Fitting a nanobody to a thiol:disulfide interchange protein

An arginine projects from a helix of this thiol:disulfide interchange protein from Enterobacteriaceae, offering a positive charge, hydrogen bond donors and a long stem to lean on. Beside it runs a loop bearing a phenylalanine, a leucine and a proline. Here a script mutates a nanobody modelled against that surface. Nothing is measured in a lab: the structures are predicted, and each effect is judged from the computed interface.

The target sequence: MTLFLTPDGKHVISGYLYDDKGQNLSEGYFKEAIYTPLGREMWKELNDAGPLKEGADSAARKVIVFADPFCPYCKTFWSAAQPWVKAGKVQLNTLLVAFLNPKSGRYATAILNAKDPVAAWQEYELSGGKKVPRFDGVTPRETFNLLQHNQKLMDDLGASATPAIYYMNEQNELQQVVGMPDKKQLLEMFGPEP

The starting nanobody: QVQLQESGGGLVQAGGSLRLSCAASAADLTNYWLGWYRQAPGKERAAAAAASYAGYIYAADSVKGRFTISRDNAKNTVYLQMNSLKPEDTAVYYCAAENEYNEELDYWGQGTQVTVSS

A model of the two together, with the target as the first chain:
């Protein structure tokens, strides 16, 4: 649905605009004027949220995923991404959230406060959730704030399940996949098999 | 300090139902899961079901479809509706308030016995 401003700028008309051949003109305009700039701003917020980065900064493609430590499909997705990550074709960036299990926040805290959080996350996912770093301290305020911010960002993006996956397509438009992607979606986000 | 008061345990025949209740003392429990652990004789205490302040639900596979947890944030109270009870559900059920980030802030109830006879 497209919003149009009257010439005086004081009134809004809601609807669809068609040309004389029945082509919907509103979708293209709305996409270019509203959705694409908003998606680029949201992409910036996802990058600024401080994700765990796997793979080279020079990788041609970046994929950002919300993951809960107790999410089975998050482990499946992580494993599916590894060939591209190891080949240097994809940088996989993970924003931890904690809503599936009473222990999700504790596991996320232990990973984020490990000596090498990225390595701890990789070992956790590779082990199927069996290798959790030891964390004996009180959760730092900054870790607590990070996890709450990640959850709010996921909620604001309208994702209610993990994995919630974000990437920019070849047209520089933000894409979202919630749940385990199918093969076509994996190839779109990661590119050709390495 | 949070105090947890359980009620509703007892003896029931297999196939029957029980409803457990746990009221927490007045406290800010926004960062807590309220729920139930159970411990059968000779076994380790295991999580059964829990509800977050935000309304997220956890249930162990062994009780999914039979146990329903609900949480009343205004009353700081959590309820466990246990249906289709089996003898293997016999255990002491402990109410728990689990801090989302720090286990040293966890609170535990005294436990209530649930016995399911065949």
């Amino acid at each position: 649905m497209t919003l149009f401003l009257t010439p005086d700028g004081k009134h809004v008309i809601s609807g669809y605009l068609y040309d004389d051949k029945g082509q919907n003109l509103s979708e293209g305009y709305f996409k270019e004027a509203i959705y694409t700039p908003l998606g680029r701003e949201m992409w910036k917020e996802l990058n600024d949220a401080g994700p765990l980065k796997e793979g080279a900064d020079s990788a041609a493609r970046k994929v950002i995923v919300f993951a809960d430590p107790f999410c089975p499909y998050c482990k499946t997705f992580w494993s599916a991404a590894q060939p591209w990550v190891k080949a240097g074709k994809v940088q996989l960036n993970t924003l931890l959230v904690a809503f599936l299990n009473p222990k999700s926040g504790r596991y996320a805290t232990a990973i984020l406060n490990a000596k090498d959080p990225v390595a701890a996350w990789q070992e956790y996912e590779l082990s199927g959730g069996k290798k959790v770093p030891r964390f004996d301290g009180v959760t730092p305020r900054e870790t607590f704030n990070l996890l709450q911010h990640n959850q709010k960002l996921m909620d604001d993006l309208g994702a209610s399940a993990t994995p919630a996956i974000y990437y920019m397509n070849e047209q520089n438009e933000l894409q979202q996949v919630v749940g385990m992607p199918d093969k076509k979606q994996l190839l779109e986000m990661f590119g050709p098999e390495p | 300090q949070v105090q947890l008061q359980e009620s509703g345990g007892g003896l029931v025949q297999a196939g029957g139902s029980l409803r457990l209740s746990c009221a927490a003392s007045a406290a800010d429990l926004t960062n807590y899961w309220l729920g139930w652990y159970r411990q059968a004789p000779g076994k380790e205490r295991a999580a059964a079901a829990a509800a977050s302040y935000a309304g997220y639900i956890y249930a162990a596979d062994s009780v999914k479809g039979r146990f329903t947890i609900s949480r009343d944030n205004a009353k700081n109270t959590v309820y466990l509706q246990m249906n289709s009870l089996k003898p293997e559900d016999t255990a002491v059920y402990y109410c728990a308030a689990e801090n989302e980030y720090n286990e040293e802030l966890d609170y535990w109830g005294q436990g209530t016995q649930v016995t399911v006879s065949s």

Residues are numbered sequentially along each chain, without an antibody scheme. At the start, the binder's W33, Y56, Y58 and E98 gather around target F99, N101 and P102, while its Y101 lies against target G105, T139 and F144. Binder Y37 hydrogen bonds to target K103, and binder D106 forms a salt bridge with the arginine, target R106.

The first step, A54R in CDR2, ranks higher than the starting design. The alanine has no steady partner, whereas the arginine reaches a helix and forms a salt bridge with target D155. That charge pair probably explains the gain, though other contacts change too: binder A50 meets target P102, and binder N102 hydrogen bonds to target R106 as two backbone bonds to that arginine disappear. This design becomes the current lead.

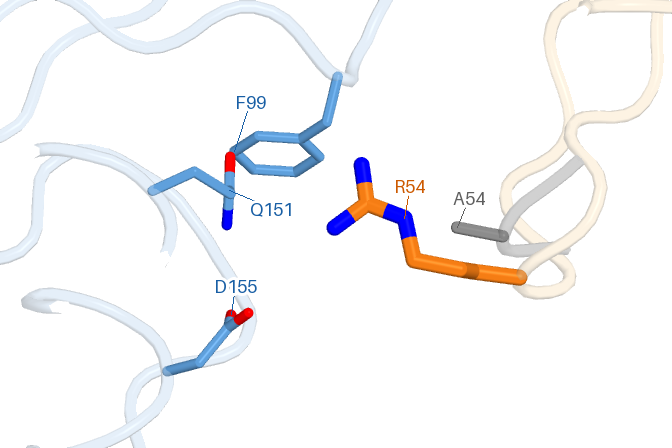
A54R with target F99, Q151 and D155, showing the old side chain in gray, the new one in orange and target residues in blue. Throughout, dashed lines are the polar contacts of just the one model drawn; the discussion ignores those that don't recur across predictions.

E103G, in CDR3, ranks about level with the current lead. By now the glutamate rests on target F144, and the glycine only grazes target P102 and R106. The pose shifts, bringing binder R54 onto target F99 and binder Y56 onto target L100 while other contacts lapse. The exchanges seem to cancel, and the mutation is not kept.

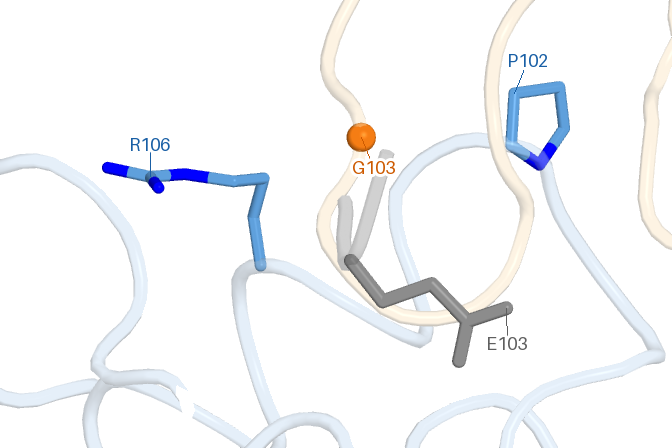
E103G with target P102 and R106, the old binder laid onto the new pose.

The calculation strongly disfavors D106W, also in CDR3. The aspartate pairs with target R106, but the bulky, neutral tryptophan finds no lasting contact. The bridge from binder R54 to target D155 goes as well, suggesting that this one charge pair helps position the whole binder.

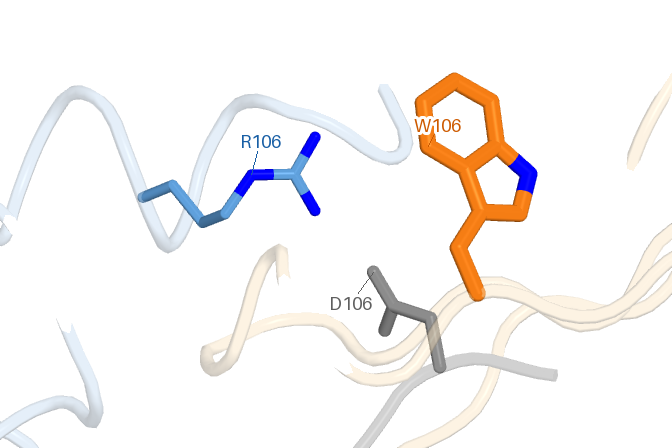
The binder's D106W beside target R106.

Y56R/E103G comes out far behind in the prediction. The original side chains lie on target F99 and F144 respectively, and the double mutant cannot be placed on the target with confidence. Since E103G alone makes little difference, suspicion falls on exchanging the aromatic Y56 for a charge beside a phenylalanine, or on the two losses together.

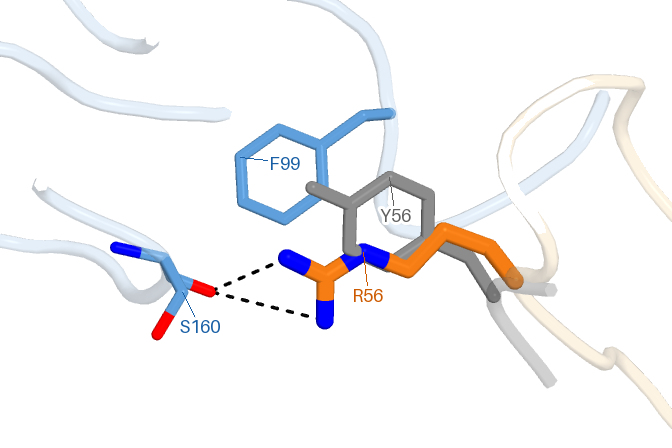
Y56R with target F99 and S160.

Next, E100S in CDR3 ranks lower. The glutamate only brushes target A98 and G105, while the serine makes a backbone-to-backbone hydrogen bond with target R106. However, binder N102 loses its own bond to that arginine, and binder A50 and Y58 lose contacts with the target's proline loop. Those losses may outweigh the new bond.

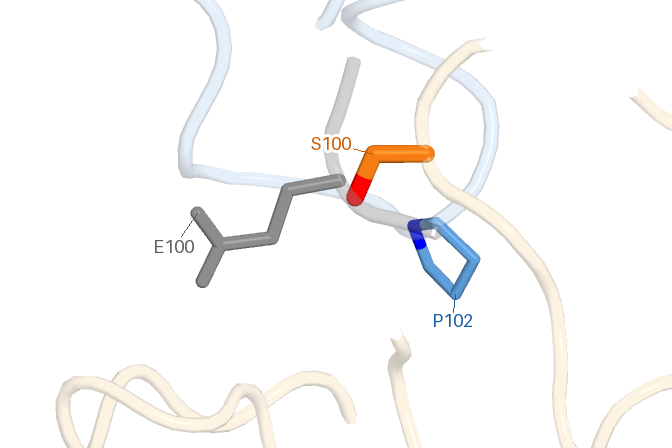
E100S near target P102.

Reversing a charge with R54E underperforms in silico. The salt bridge to target D155 vanishes, and the glutamate holds on to nothing, as expected of an acid placed near another acid. Backbone bonds from CDR3 to target R106 return, apparently without making up the difference.

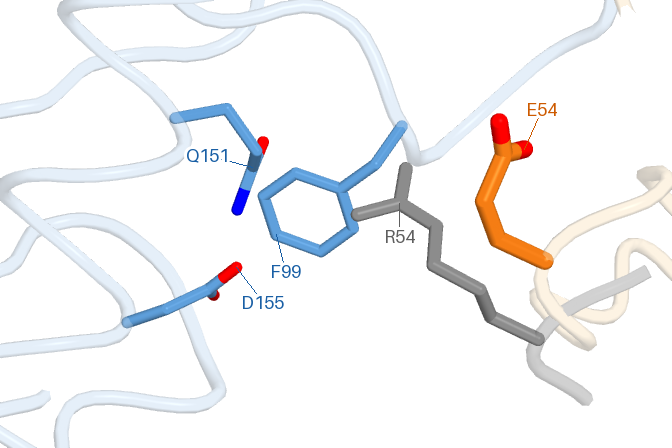
R54E with target F99, Q151 and D155.

D106T ranks far worse than the current lead. Threonine is small and polar, yet it makes no stable contact in place of the bridge to target R106, and binder R54 again lets go of target D155. With a small and a large replacement faring alike, the missing negative charge is a likelier cause than crowding.

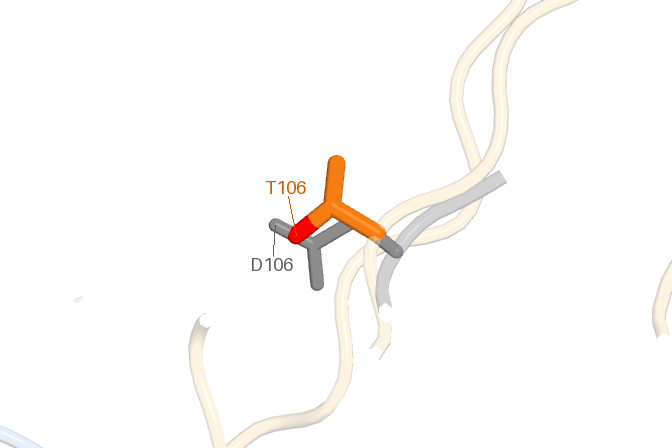
D106T, with the old binder laid onto the new pose.

The CDR2 pair A50G/R54K is heavily disfavored by the calculation. Glycine removes the methyl group that touches target P102. Lysine keeps the positive charge, but it is shorter than arginine, lacks its forked tip, and only skims target Q151 and D155. Either loss could matter, and this step cannot separate them.

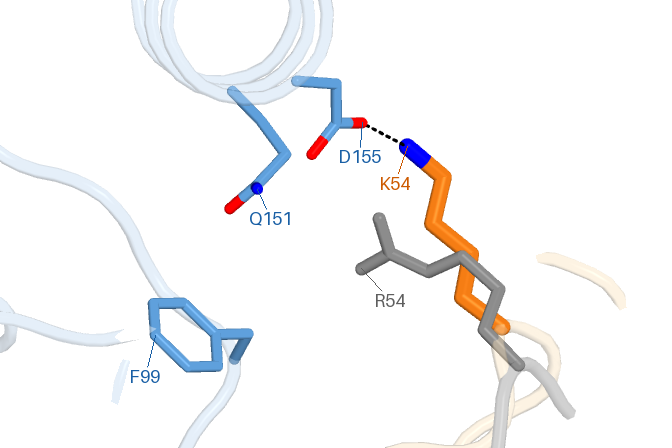
R54K with target F99, Q151 and D155.

With E98M in CDR3, the ranking is essentially unchanged. The glutamate sits on target P102 and bridges to target K103 and R106, while methionine makes only glancing contact with P102 and R106. New hydrogen bonds, from binder Y56 to target Q151 and from the CDR3 backbone to target R106, may compensate. Not every salt bridge appears equally important. The current lead still carries only A54R.

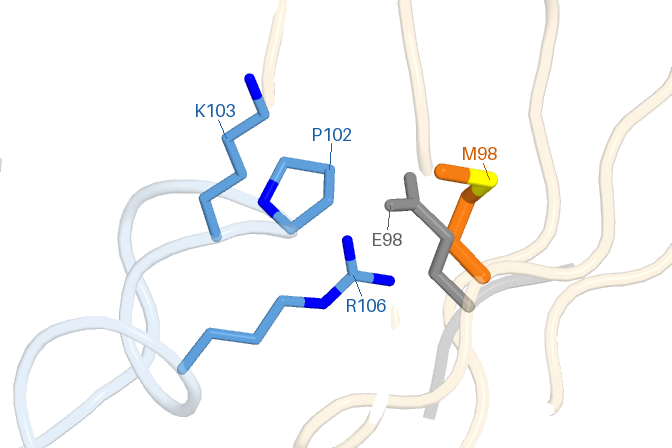
E98M with target P102, K103 and R106.

R54G falls far behind in the prediction. Without a side chain there is no bridge to target D155, and binder A50 and Y58 lose contacts with target P102 and N101. The contacts do not clearly explain why glycine costs more than glutamate here, though it may make CDR2 too flexible.

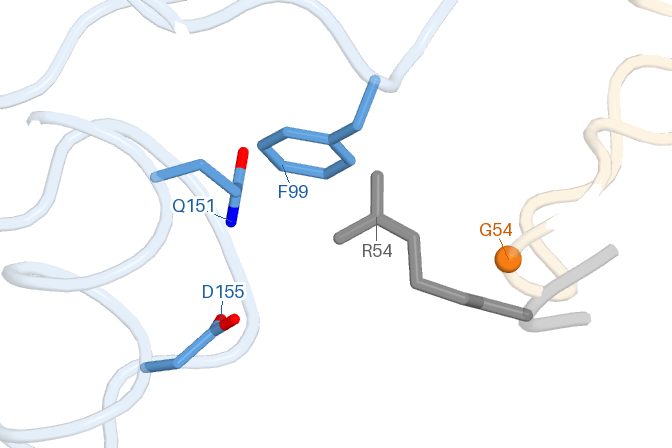
R54G with target F99, Q151 and D155.

T30S/N102G outperforms the current lead in silico. Position 30, in CDR1, has no steady target contact before or after. In CDR3, glycine gives up the asparagine's hydrogen bonds to target R106 and G137 but keeps the backbone-to-backbone bond with target T139, and neighboring binder Y101 gains contact with target Q148. Glycine may let the loop settle more comfortably, although neither mutation can be credited alone. Both are carried forward.

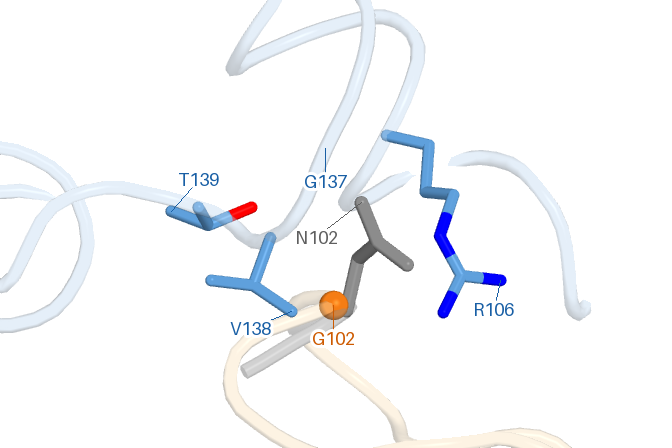
N102G with target R106, G137, V138 and T139.

L29T, in CDR1, comes out ahead in the prediction. Neither leucine nor threonine touches the target consistently, so the contacts do not explain the result. An effect on the loop's own shape is possible. The mutation joins the current lead.

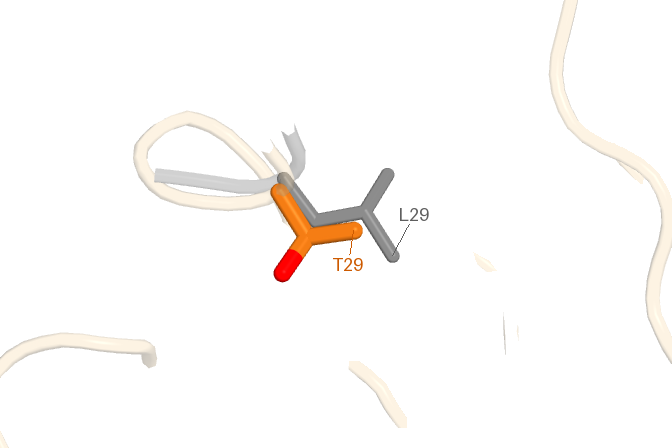
L29T, with no target residue close enough to draw.

G102R ranks much lower. The glycine's backbone bond to target T139 is lost, the arginine merely brushes target R106, V138 and T139, and binder Y101 slips off target A98. Asparagine and glycine both keep that backbone bond, so a long, positive side chain near the target's own arginine probably displaces the loop.

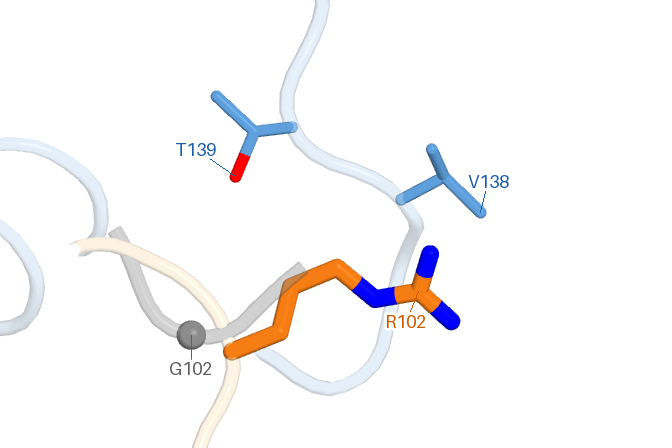
G102R with target V138 and T139, the old binder laid onto the new pose.

One position earlier, Y101T underperforms by a wide margin. The tyrosine nestles against target A98, F144, L147 and Q148, with a backbone hydrogen bond to target T139. Threonine reaches only target T109 and F144, and binder G102 also loses its bond to T139. A short side chain seems unable to cover this largely hydrophobic patch.

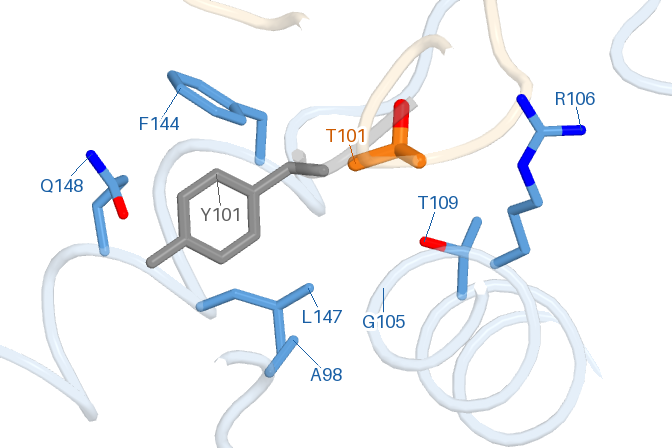
Y101T with target A98, G105, R106, T109, F144, L147 and Q148.

Y101W is also strongly disfavored. Tryptophan keeps contact with target F144, L147 and T139 and picks up target G105, but loses A98 and Q148. The hydrogen bonds from binder G102 to target T139 and from binder Y37 to target K103 break too. Aromatic character alone seems insufficient, perhaps because the larger ring fits only by shifting the binder.

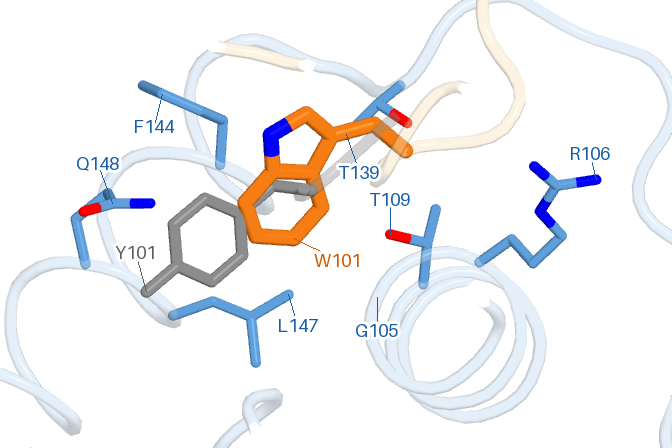
Y101W with target G105, R106, T109, T139, F144, L147 and Q148.

D106W, now made on the updated lead, again ranks far worse. The aspartate that bridges to target R106 is gone, and this time no reliable pose emerges. The mutations adopted in between do not appear to relieve the need for that charge.

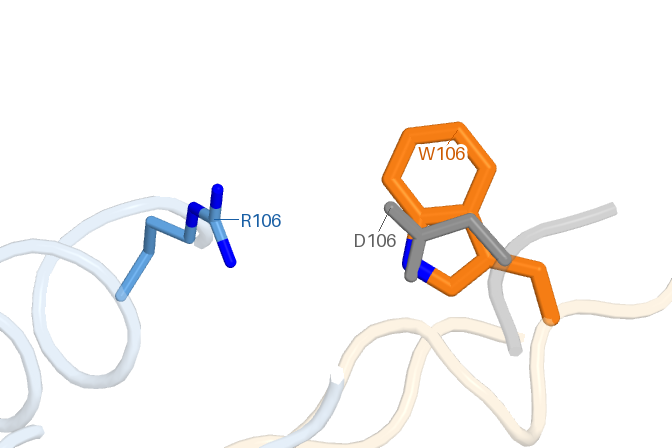
The binder's D106W beside target R106.

The best design overall is L29T/T30S/A54R/N102G, which ranks far higher than the start and has a confidently predicted interface.

Its sequence: QVQLQESGGGLVQAGGSLRLSCAASAADTSNYWLGWYRQAPGKERAAAAAASYRGYIYAADSVKGRFTISRDNAKNTVYLQMNSLKPEDTAVYYCAAENEYGEELDYWGQGTQVTVSS

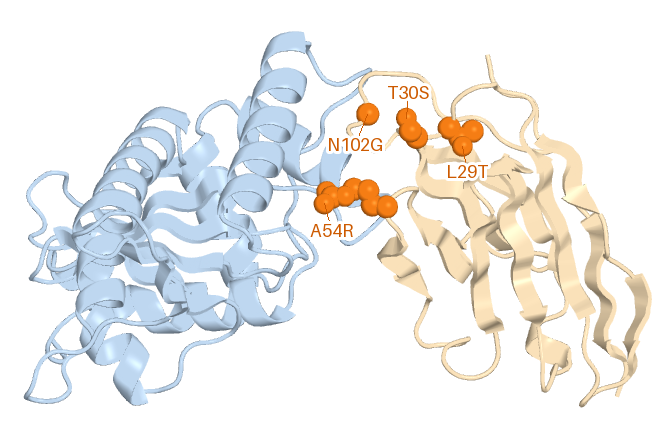
The final complex, with the target in pale blue, the binder in pale orange and the side chains that differ from the start as orange spheres.

Against this target, the predictions favor two complementary charges on the binder: an aspartate at 106 facing target R106, and an arginine at 54 reaching target D155. They favor tyrosine at binder position 101 against target F144 and L147, followed by a residue such as glycine that preserves the backbone bond to target T139. Binder W33, A50, Y56 and Y58 supply aromatic and small nonpolar cover for the target loop from F99 to P102, though none is mutated alone. Threonine is preferred to leucine at binder position 29 for no visible reason, while E98 and E103 each tolerate the replacement tried.

The changes to avoid in the binder, by the same predictions, are removing the charge at 106, removing or reversing it at 54, shrinking or enlarging the tyrosine at 101, and placing a long, positive side chain at 102.